The site on this Pseudomonas lysozyme inhibitor, an LprI family protein, posed a problem of mixed charge. Its helices placed acidic and basic side chains close together, with few aromatic rings among them, so an antibody Fv had to cover a polar surface and compensate for the water it displaced. All structures and binding effects described here were predicted by computation, and none was measured experimentally.

Target sequence: MVDYANESYPAWKKSNEDMDKRYKQLMKEAEQEPKKDSASRLASAKDHWERFRADFCRSVSDTYGGAWSSTHESEYRVKLANQFKNIMDDYGW

Starting Fv: VH: EVQLVESGGGLVKPGGSLKLSCAASGFTSGEYTLSWVRQSPEKRLEWVAEVYEAESFGYYPDTLTGRFTISRDNAKNTLYLEMTSLRSEDTAMYYCASEYIGEEYWGQGTLVTVSA VL: DIVMTQSPSSLAVSVGEKVTMSCRSSQSLNEGDDGDGYLAWFQQKPGQSPKMLIYWDTDRSSGVPDRFTGSGSGTDFTLTISSVQAEDLAVYYCKQSLNGNTFGGGTKLEIK

Predicted starting complex, target first:
């Protein structure tokens, strides 16, 4: 339902932006490391994680169906973004 | 190279419907936000719809809720905007845009004119 | 809804001059301790599509010259062009993305 997707937009946008900002900060640090594999591995991990999120959240949407499917998909996208950000926050860079 | 090409614009009477397409190519990786943005004859920009890596839902300003639907077909790399109950104030150049962490690409736009 | 107000609506300057333009939001674009980064600036040259210059308040998009600087926070944001060049003739728009997406009305920059 379009109205429900709009109501979750601020939380979705904030969680995704917070995660992306943290990712970019870590990439800047990784690019400064003498071992260049660190940055490329982090970029690969982000890409694979984004594909995981897309597939998982789409599966949630397909499972529920109906007027609430977009709300559930959005809620899981928010949950996953926050979790990935929390994992990145735990790095000791 | 990322390319976005809009099509489907044209002249339509008030109350009519129109479906715009945006053919996308050149994405290498990343989960892009895809959107439609329109520009009025007075050059004002207005966000019309946005979708984030999902074909199942979009985000819209309240003034357009119920009239416009964004969707995408990942197999065809195509973004759509279905517009219904069109009004003269919907006359604008409609752009398709993509964004991923500060890298943003826009198409050249497709003109929609709503006139009696 | 968050209303974005830009000023001035237009200005004309000579090549080499410094330009500042303002963007003000009706609500603070800060949310929480690190809840900033919801303001972007766009450039639209005559006959072209808009192009992002600045995102997350102050970060330049790839390929954007150093003379473009975004600054400000909360409700007051500024785009500065330190030494205007002929190719900078454009309309400049700000956009908030904290709640929905709302563009300002634009500032038209003309070169004398």

Numbering runs sequentially along each chain. Binder residues carry VH or VL, and all others belong to the target. Each round was compared with the reference, the best design up to that point.

## Round 1

Changing Y to G at position 100 of VH, with D to E at position 34 and N to E at position 99 of VL, gave a predicted loss. VH Y100 had hydrogen-bonded to target K46 and E50 and lain against the latter, whereas glycine made no lasting contact. The VL residues gave up only glancing contacts, so the missing tyrosine was the likeliest cause.

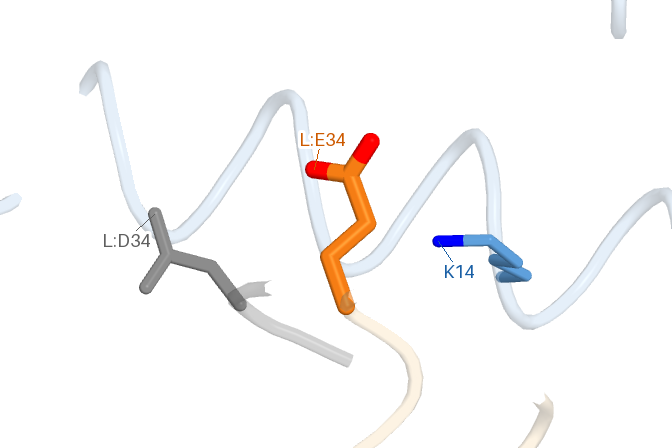
D to E at position 34 of VL is shown near target K14, with the old side chain gray, the new one orange and the target blue. Throughout, dashed lines are the polar contacts of just the one model drawn; some don't hold up in repeat predictions, and the text doesn't count them.

## Round 2

A large predicted loss followed E to Q at position 50 and G to S at position 58, both in VH. VH E50 had hydrogen-bonded to Y9 and rested against it, while VH G58 had grazed A5 and N6. The variant could not be placed reliably on the target. Glutamine may have been a poorer partner for the Y9 hydroxyl, or serine may have disturbed the loop.

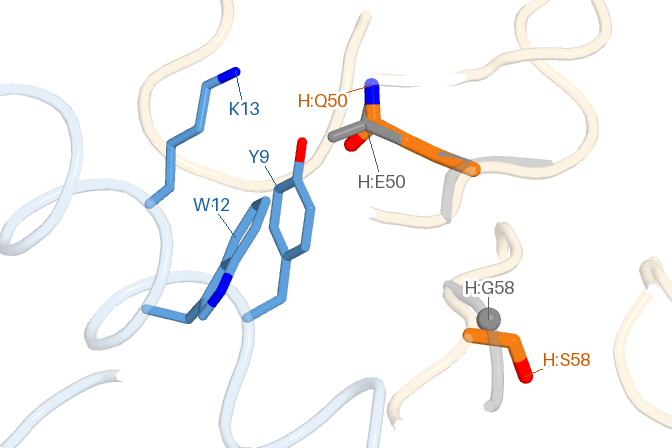
E to Q at position 50 and G to S at position 58 of VH are laid onto the earlier pose beside target Y9, W12 and K13.

## Round 3

Pairing G to N at position 30 of VH with W to D at position 56 of VL caused a large predicted loss, with no dependable binding geometry. VH G30 had offered a backbone hydrogen bond to D47. VL W56 had covered D20, K21 and K24 and hydrogen-bonded to E17. Aspartate probably could not replace that broad ring, and would have brought negative charge near E17 and D20.

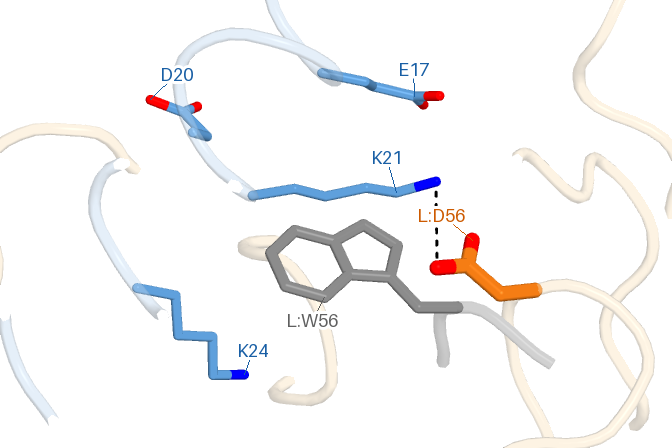
W to D at position 56 of VL is shown with target E17, D20, K21 and K24.

## Round 4

In VL, G to E at position 35 and S to Y at position 97 left predicted binding essentially unchanged. VL position 35 made no stable contact either way. VL Y97 leaned on E17, where serine had only brushed K13, and VL Y38 gained a hydrogen bond to D18. However, VH E99 now lay near E17, and their repulsion may have offset any benefit. The starting design remained the reference.

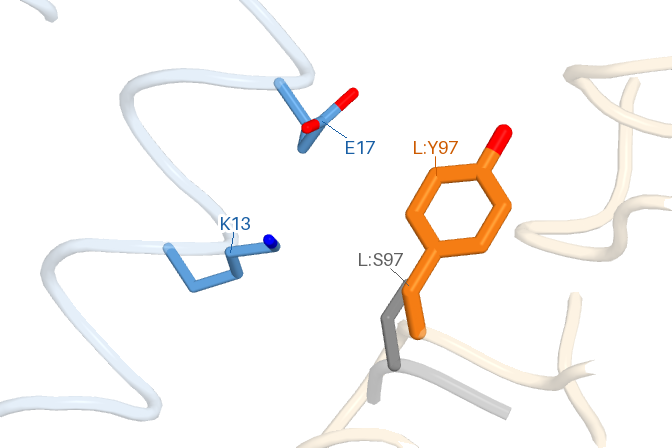
S to Y at position 97 of VL is shown with target K13 and E17.

## Round 5

This round combined Y to G at position 59 of VH with Y to F at position 38 and N to F at position 101 of VL, for a predicted loss. Glycine abandoned the packing of VH Y59 against A5, N6 and Y9. VL F101 traded a hydrogen bond to Y9 for contact with K13, and VL F38 scarcely reached E17. VH F57 also left A5, suggesting that poorer coverage of this helix contributed.

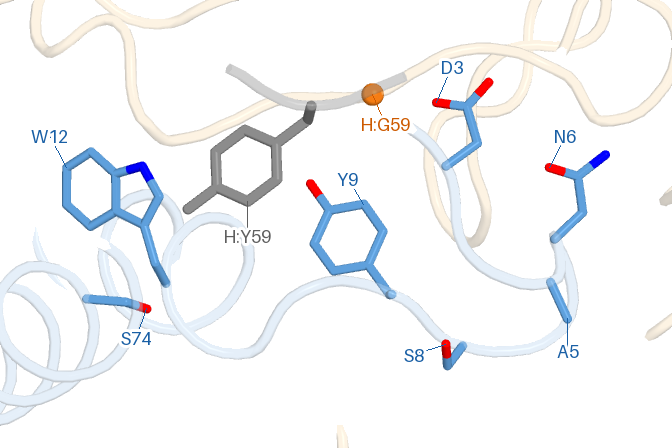
Y to G at position 59 of VH is shown with target residues including A5, N6, Y9 and W12.

## Round 6

Together, G to I at position 30 of VH and N to P at position 101 of VL produced a predicted gain, and both entered the reference. VH I30 lay against R51 in place of the backbone bond to D47, and VL P101 rested on Y9 instead of hydrogen-bonding to it. Elsewhere, hydrogen bonds both broke and formed, with VH S29 now reaching target E50. Nonpolar packing may have helped because it buries surface without stripping water from a polar binder group.

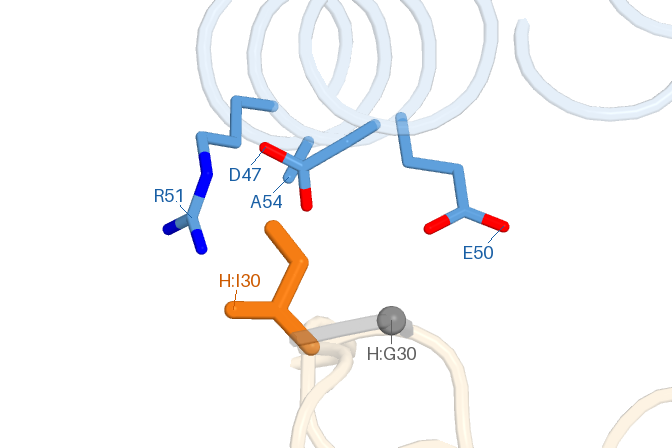
G to I at position 30 of VH is shown with target D47, E50, R51 and A54.

## Round 7

The VH edits I to W at position 30 and G to L at position 58 brought a predicted loss. Tryptophan met R51 as isoleucine had, and leucine merely skimmed D3. Contacts from VH Y52 to N16, VH A54 to R58 and VH Y59 to W12 disappeared, so the added bulk may have displaced the CDR-H2 loop.

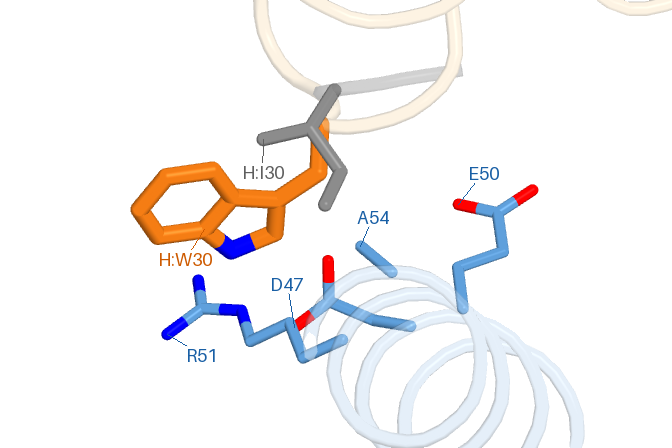
I to W at position 30 of VH is shown with target D47, E50, R51 and A54.

## Round 8

With G to D at position 35 and G to L at position 100, both in VL, came a predicted gain and a new reference. The glycines had offered little contact. VL D35 now formed a salt bridge with K14, and VL L100 covered N6 and Y9. These additions apparently outweighed the hydrogen bonds lost from VH Y52 to N16 and from VL Y38 to D18.

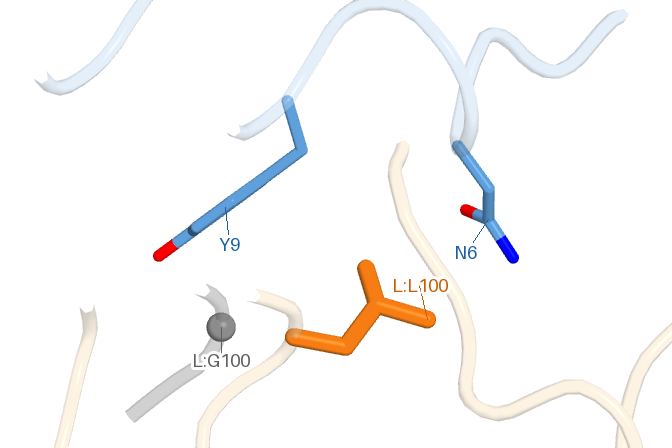
G to L at position 100 of VL is shown with target N6 and Y9.

## Round 9

Introducing S to N at position 29 and A to Q at position 54 of VH, plus D to W at position 35 of VL, led to a predicted loss. The hydrogen bond from VH S29 to target E50 vanished, as did salt bridges from VL D35 to K14 and VH E31 to R77. The new side chains only grazed the target, and contacts gained elsewhere seemingly did not compensate.

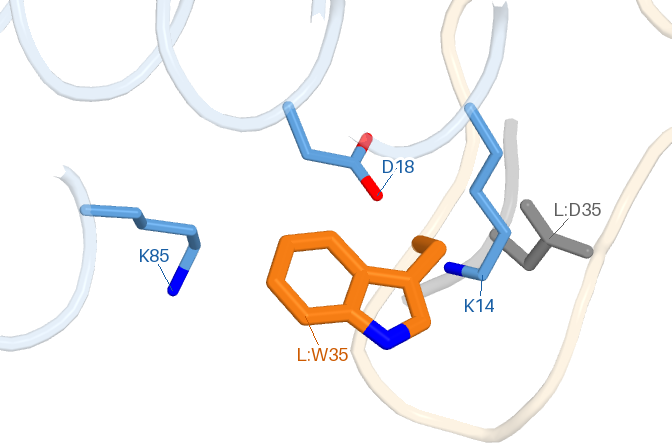
D to W at position 35 of VL is shown with target K14, D18 and K85.

## Round 10

Editing Y to L at both position 52 of VH and position 38 of VL made no appreciable predicted difference, and the reference stood. VH L52 kept the contact with W12 and added R77, while VL L38 loosened its contact with E17. The salt bridge to K14 broke, and binder carboxylates approached E17 and D18. Neither ring appeared essential.

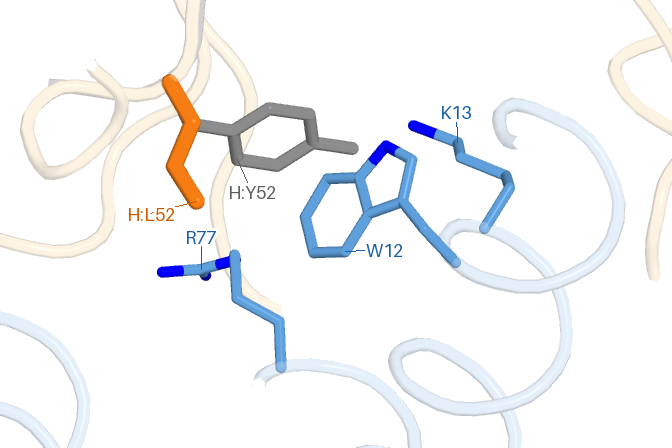
Y to L at position 52 of VH is shown with target W12, K13 and R77.

## Round 11

After E to H at position 31 of VH and S to D at position 97 of VL, predicted binding stayed about level, and neither edit was kept. Histidine surrendered salt bridges to R53 and R77 but hydrogen-bonded to D47. VL D97 paired with K13, although close to the like-charged E17. These exchanges plausibly cancelled out.

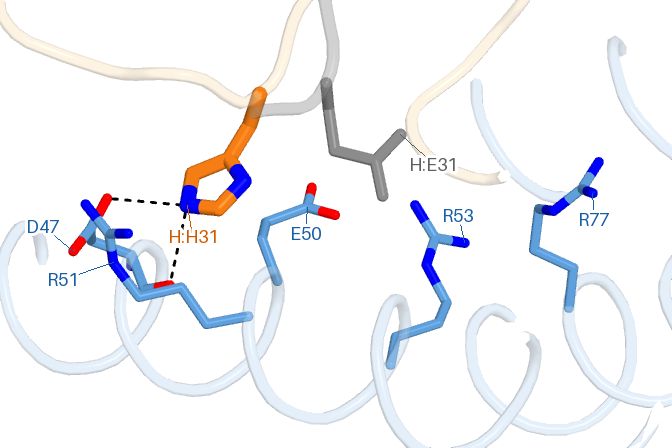
E to H at position 31 of VH is shown with target D47, E50, R51, R53 and R77.

## Round 12

In VH, E to D at position 31 and S to P at position 56 resulted in a predicted loss. The shorter acid retained the bridges to R53 and R77 but put its charge near target E50. Proline met S70, where serine had brushed R58 and E73, and VL packing on E17 and N6 lapsed. Either charge repulsion or a stiffened loop could have been responsible.

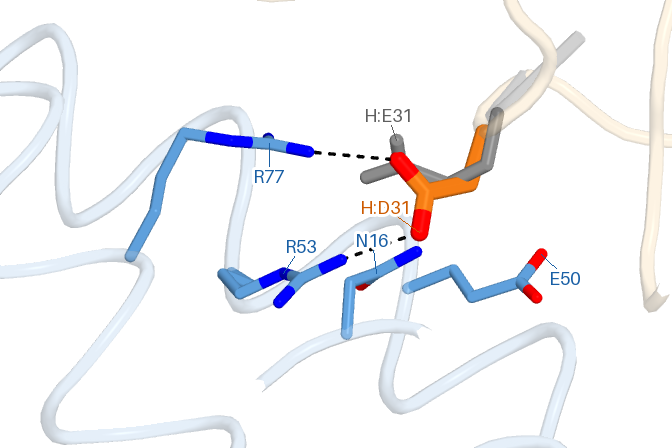
E to D at position 31 of VH is shown with target N16, E50, R53 and R77.

## Round 13

Combining T to E at position 33 and A to T at position 54 of VH with Y to L at position 38 of VL yielded a predicted gain, and all were carried forward. Neither VH position had been in steady contact. VH E33 now formed a salt bridge with K13, despite nearby E17, and VH T54 touched target A54 and hydrogen-bonded to R77. VL L38 simply preserved packing on E17, making the VH edits the likelier contributors. The gain came even though VL D35 lost its bridge to K14.

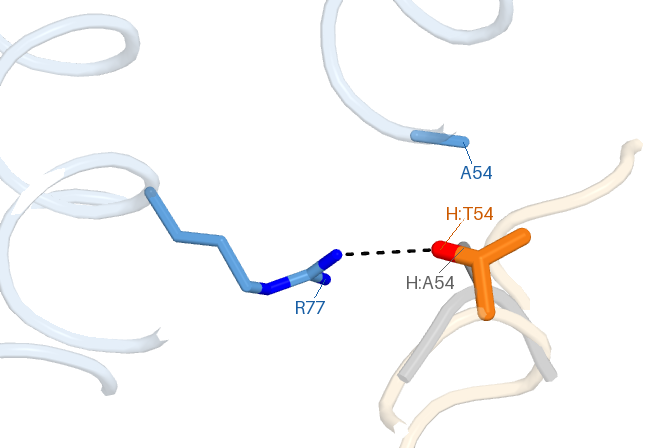
A to T at position 54 of VH is shown with target A54 and R77.

## Round 14

The edits F to D at position 57 of VH, S to D at position 97 of VL and N to D at position 99 of VL incurred a large predicted loss. VH F57 had spanned A5, S70 and E73, a patch that aspartate hardly reached. VL D99 slackened against P10, while VL D97, tolerated earlier, stayed on K13. Replacing a ring with an acid near E73 was the most plausible cause.

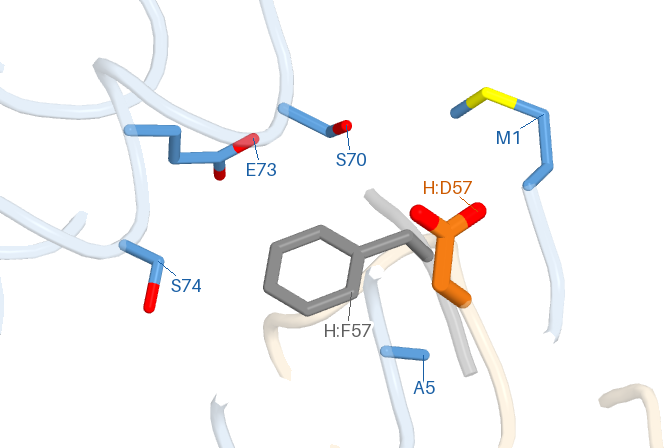
F to D at position 57 of VH is shown with target M1, A5, S70, E73 and S74.

## Round 15

For E to Y at position 31 and Y to E at position 100, both in VH, the result was a predicted loss. VH Y31 lay across target E50, R51 and A54 but forfeited the arginine salt bridges. VH E100 kept none of the tyrosine's contacts with target K46 and E50. Because those bridges had been expendable in round 11, removing VH Y100 seemed the costlier edit.

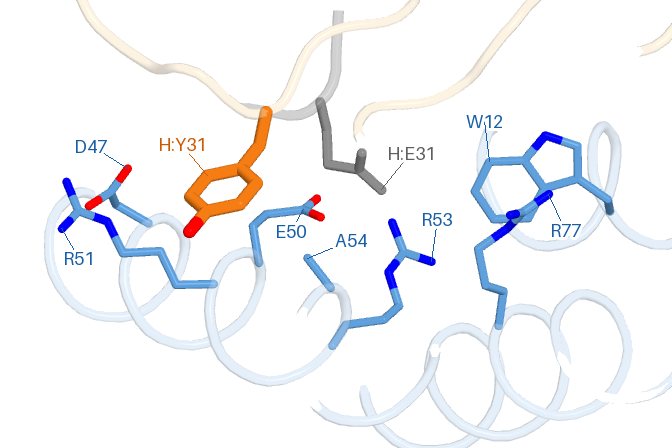
E to Y at position 31 of VH is shown with target residues including E50, R51, R53, A54 and R77.

## The resulting interface

The round 13 design was the best overall, with a large predicted gain over the start. It had acquired VH I30, E33 and T54, and VL D35, L38, L100 and P101.

Final Fv: VH: EVQLVESGGGLVKPGGSLKLSCAASGFTSIEYELSWVRQSPEKRLEWVAEVYETESFGYYPDTLTGRFTISRDNAKNTLYLEMTSLRSEDTAMYYCASEYIGEEYWGQGTLVTVSA VL: DIVMTQSPSSLAVSVGEKVTMSCRSSQSLNEGDDDDGLLAWFQQKPGQSPKMLIYWDTDRSSGVPDRFTGSGSGTDFTLTISSVQAEDLAVYYCKQSLNLPTFGGGTKLEIK

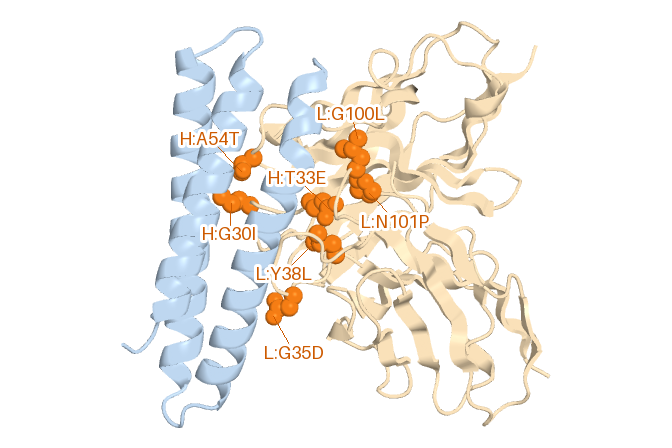
The final complex is shown with the target pale blue, the binder pale orange and side chains that differ from the start as orange spheres.

Since edits always came in groups, preferences at single positions remained inferences. The predictions favored aromatic anchors on this polar surface: VL W56 across D20, K21 and K24, VH F57 against A5, S70 and E73, VH Y59 beside Y9, and VH Y100 at target K46 and E50. They also favored medium-sized nonpolar side chains, with VH I30 on R51 and VL L100 and P101 around Y9.

The preferred polar groups had specific partners: glutamate at VH position 50 for Y9, glutamate at VH position 33 for K13, and threonine at VH position 54 for R77. VH E31 suited R53 and R77 but appeared replaceable. The predictions argued against exchanging the aromatic anchors for glycine or an acid, enlarging VH G58, and adding negative charge near target carboxylates without a basic partner.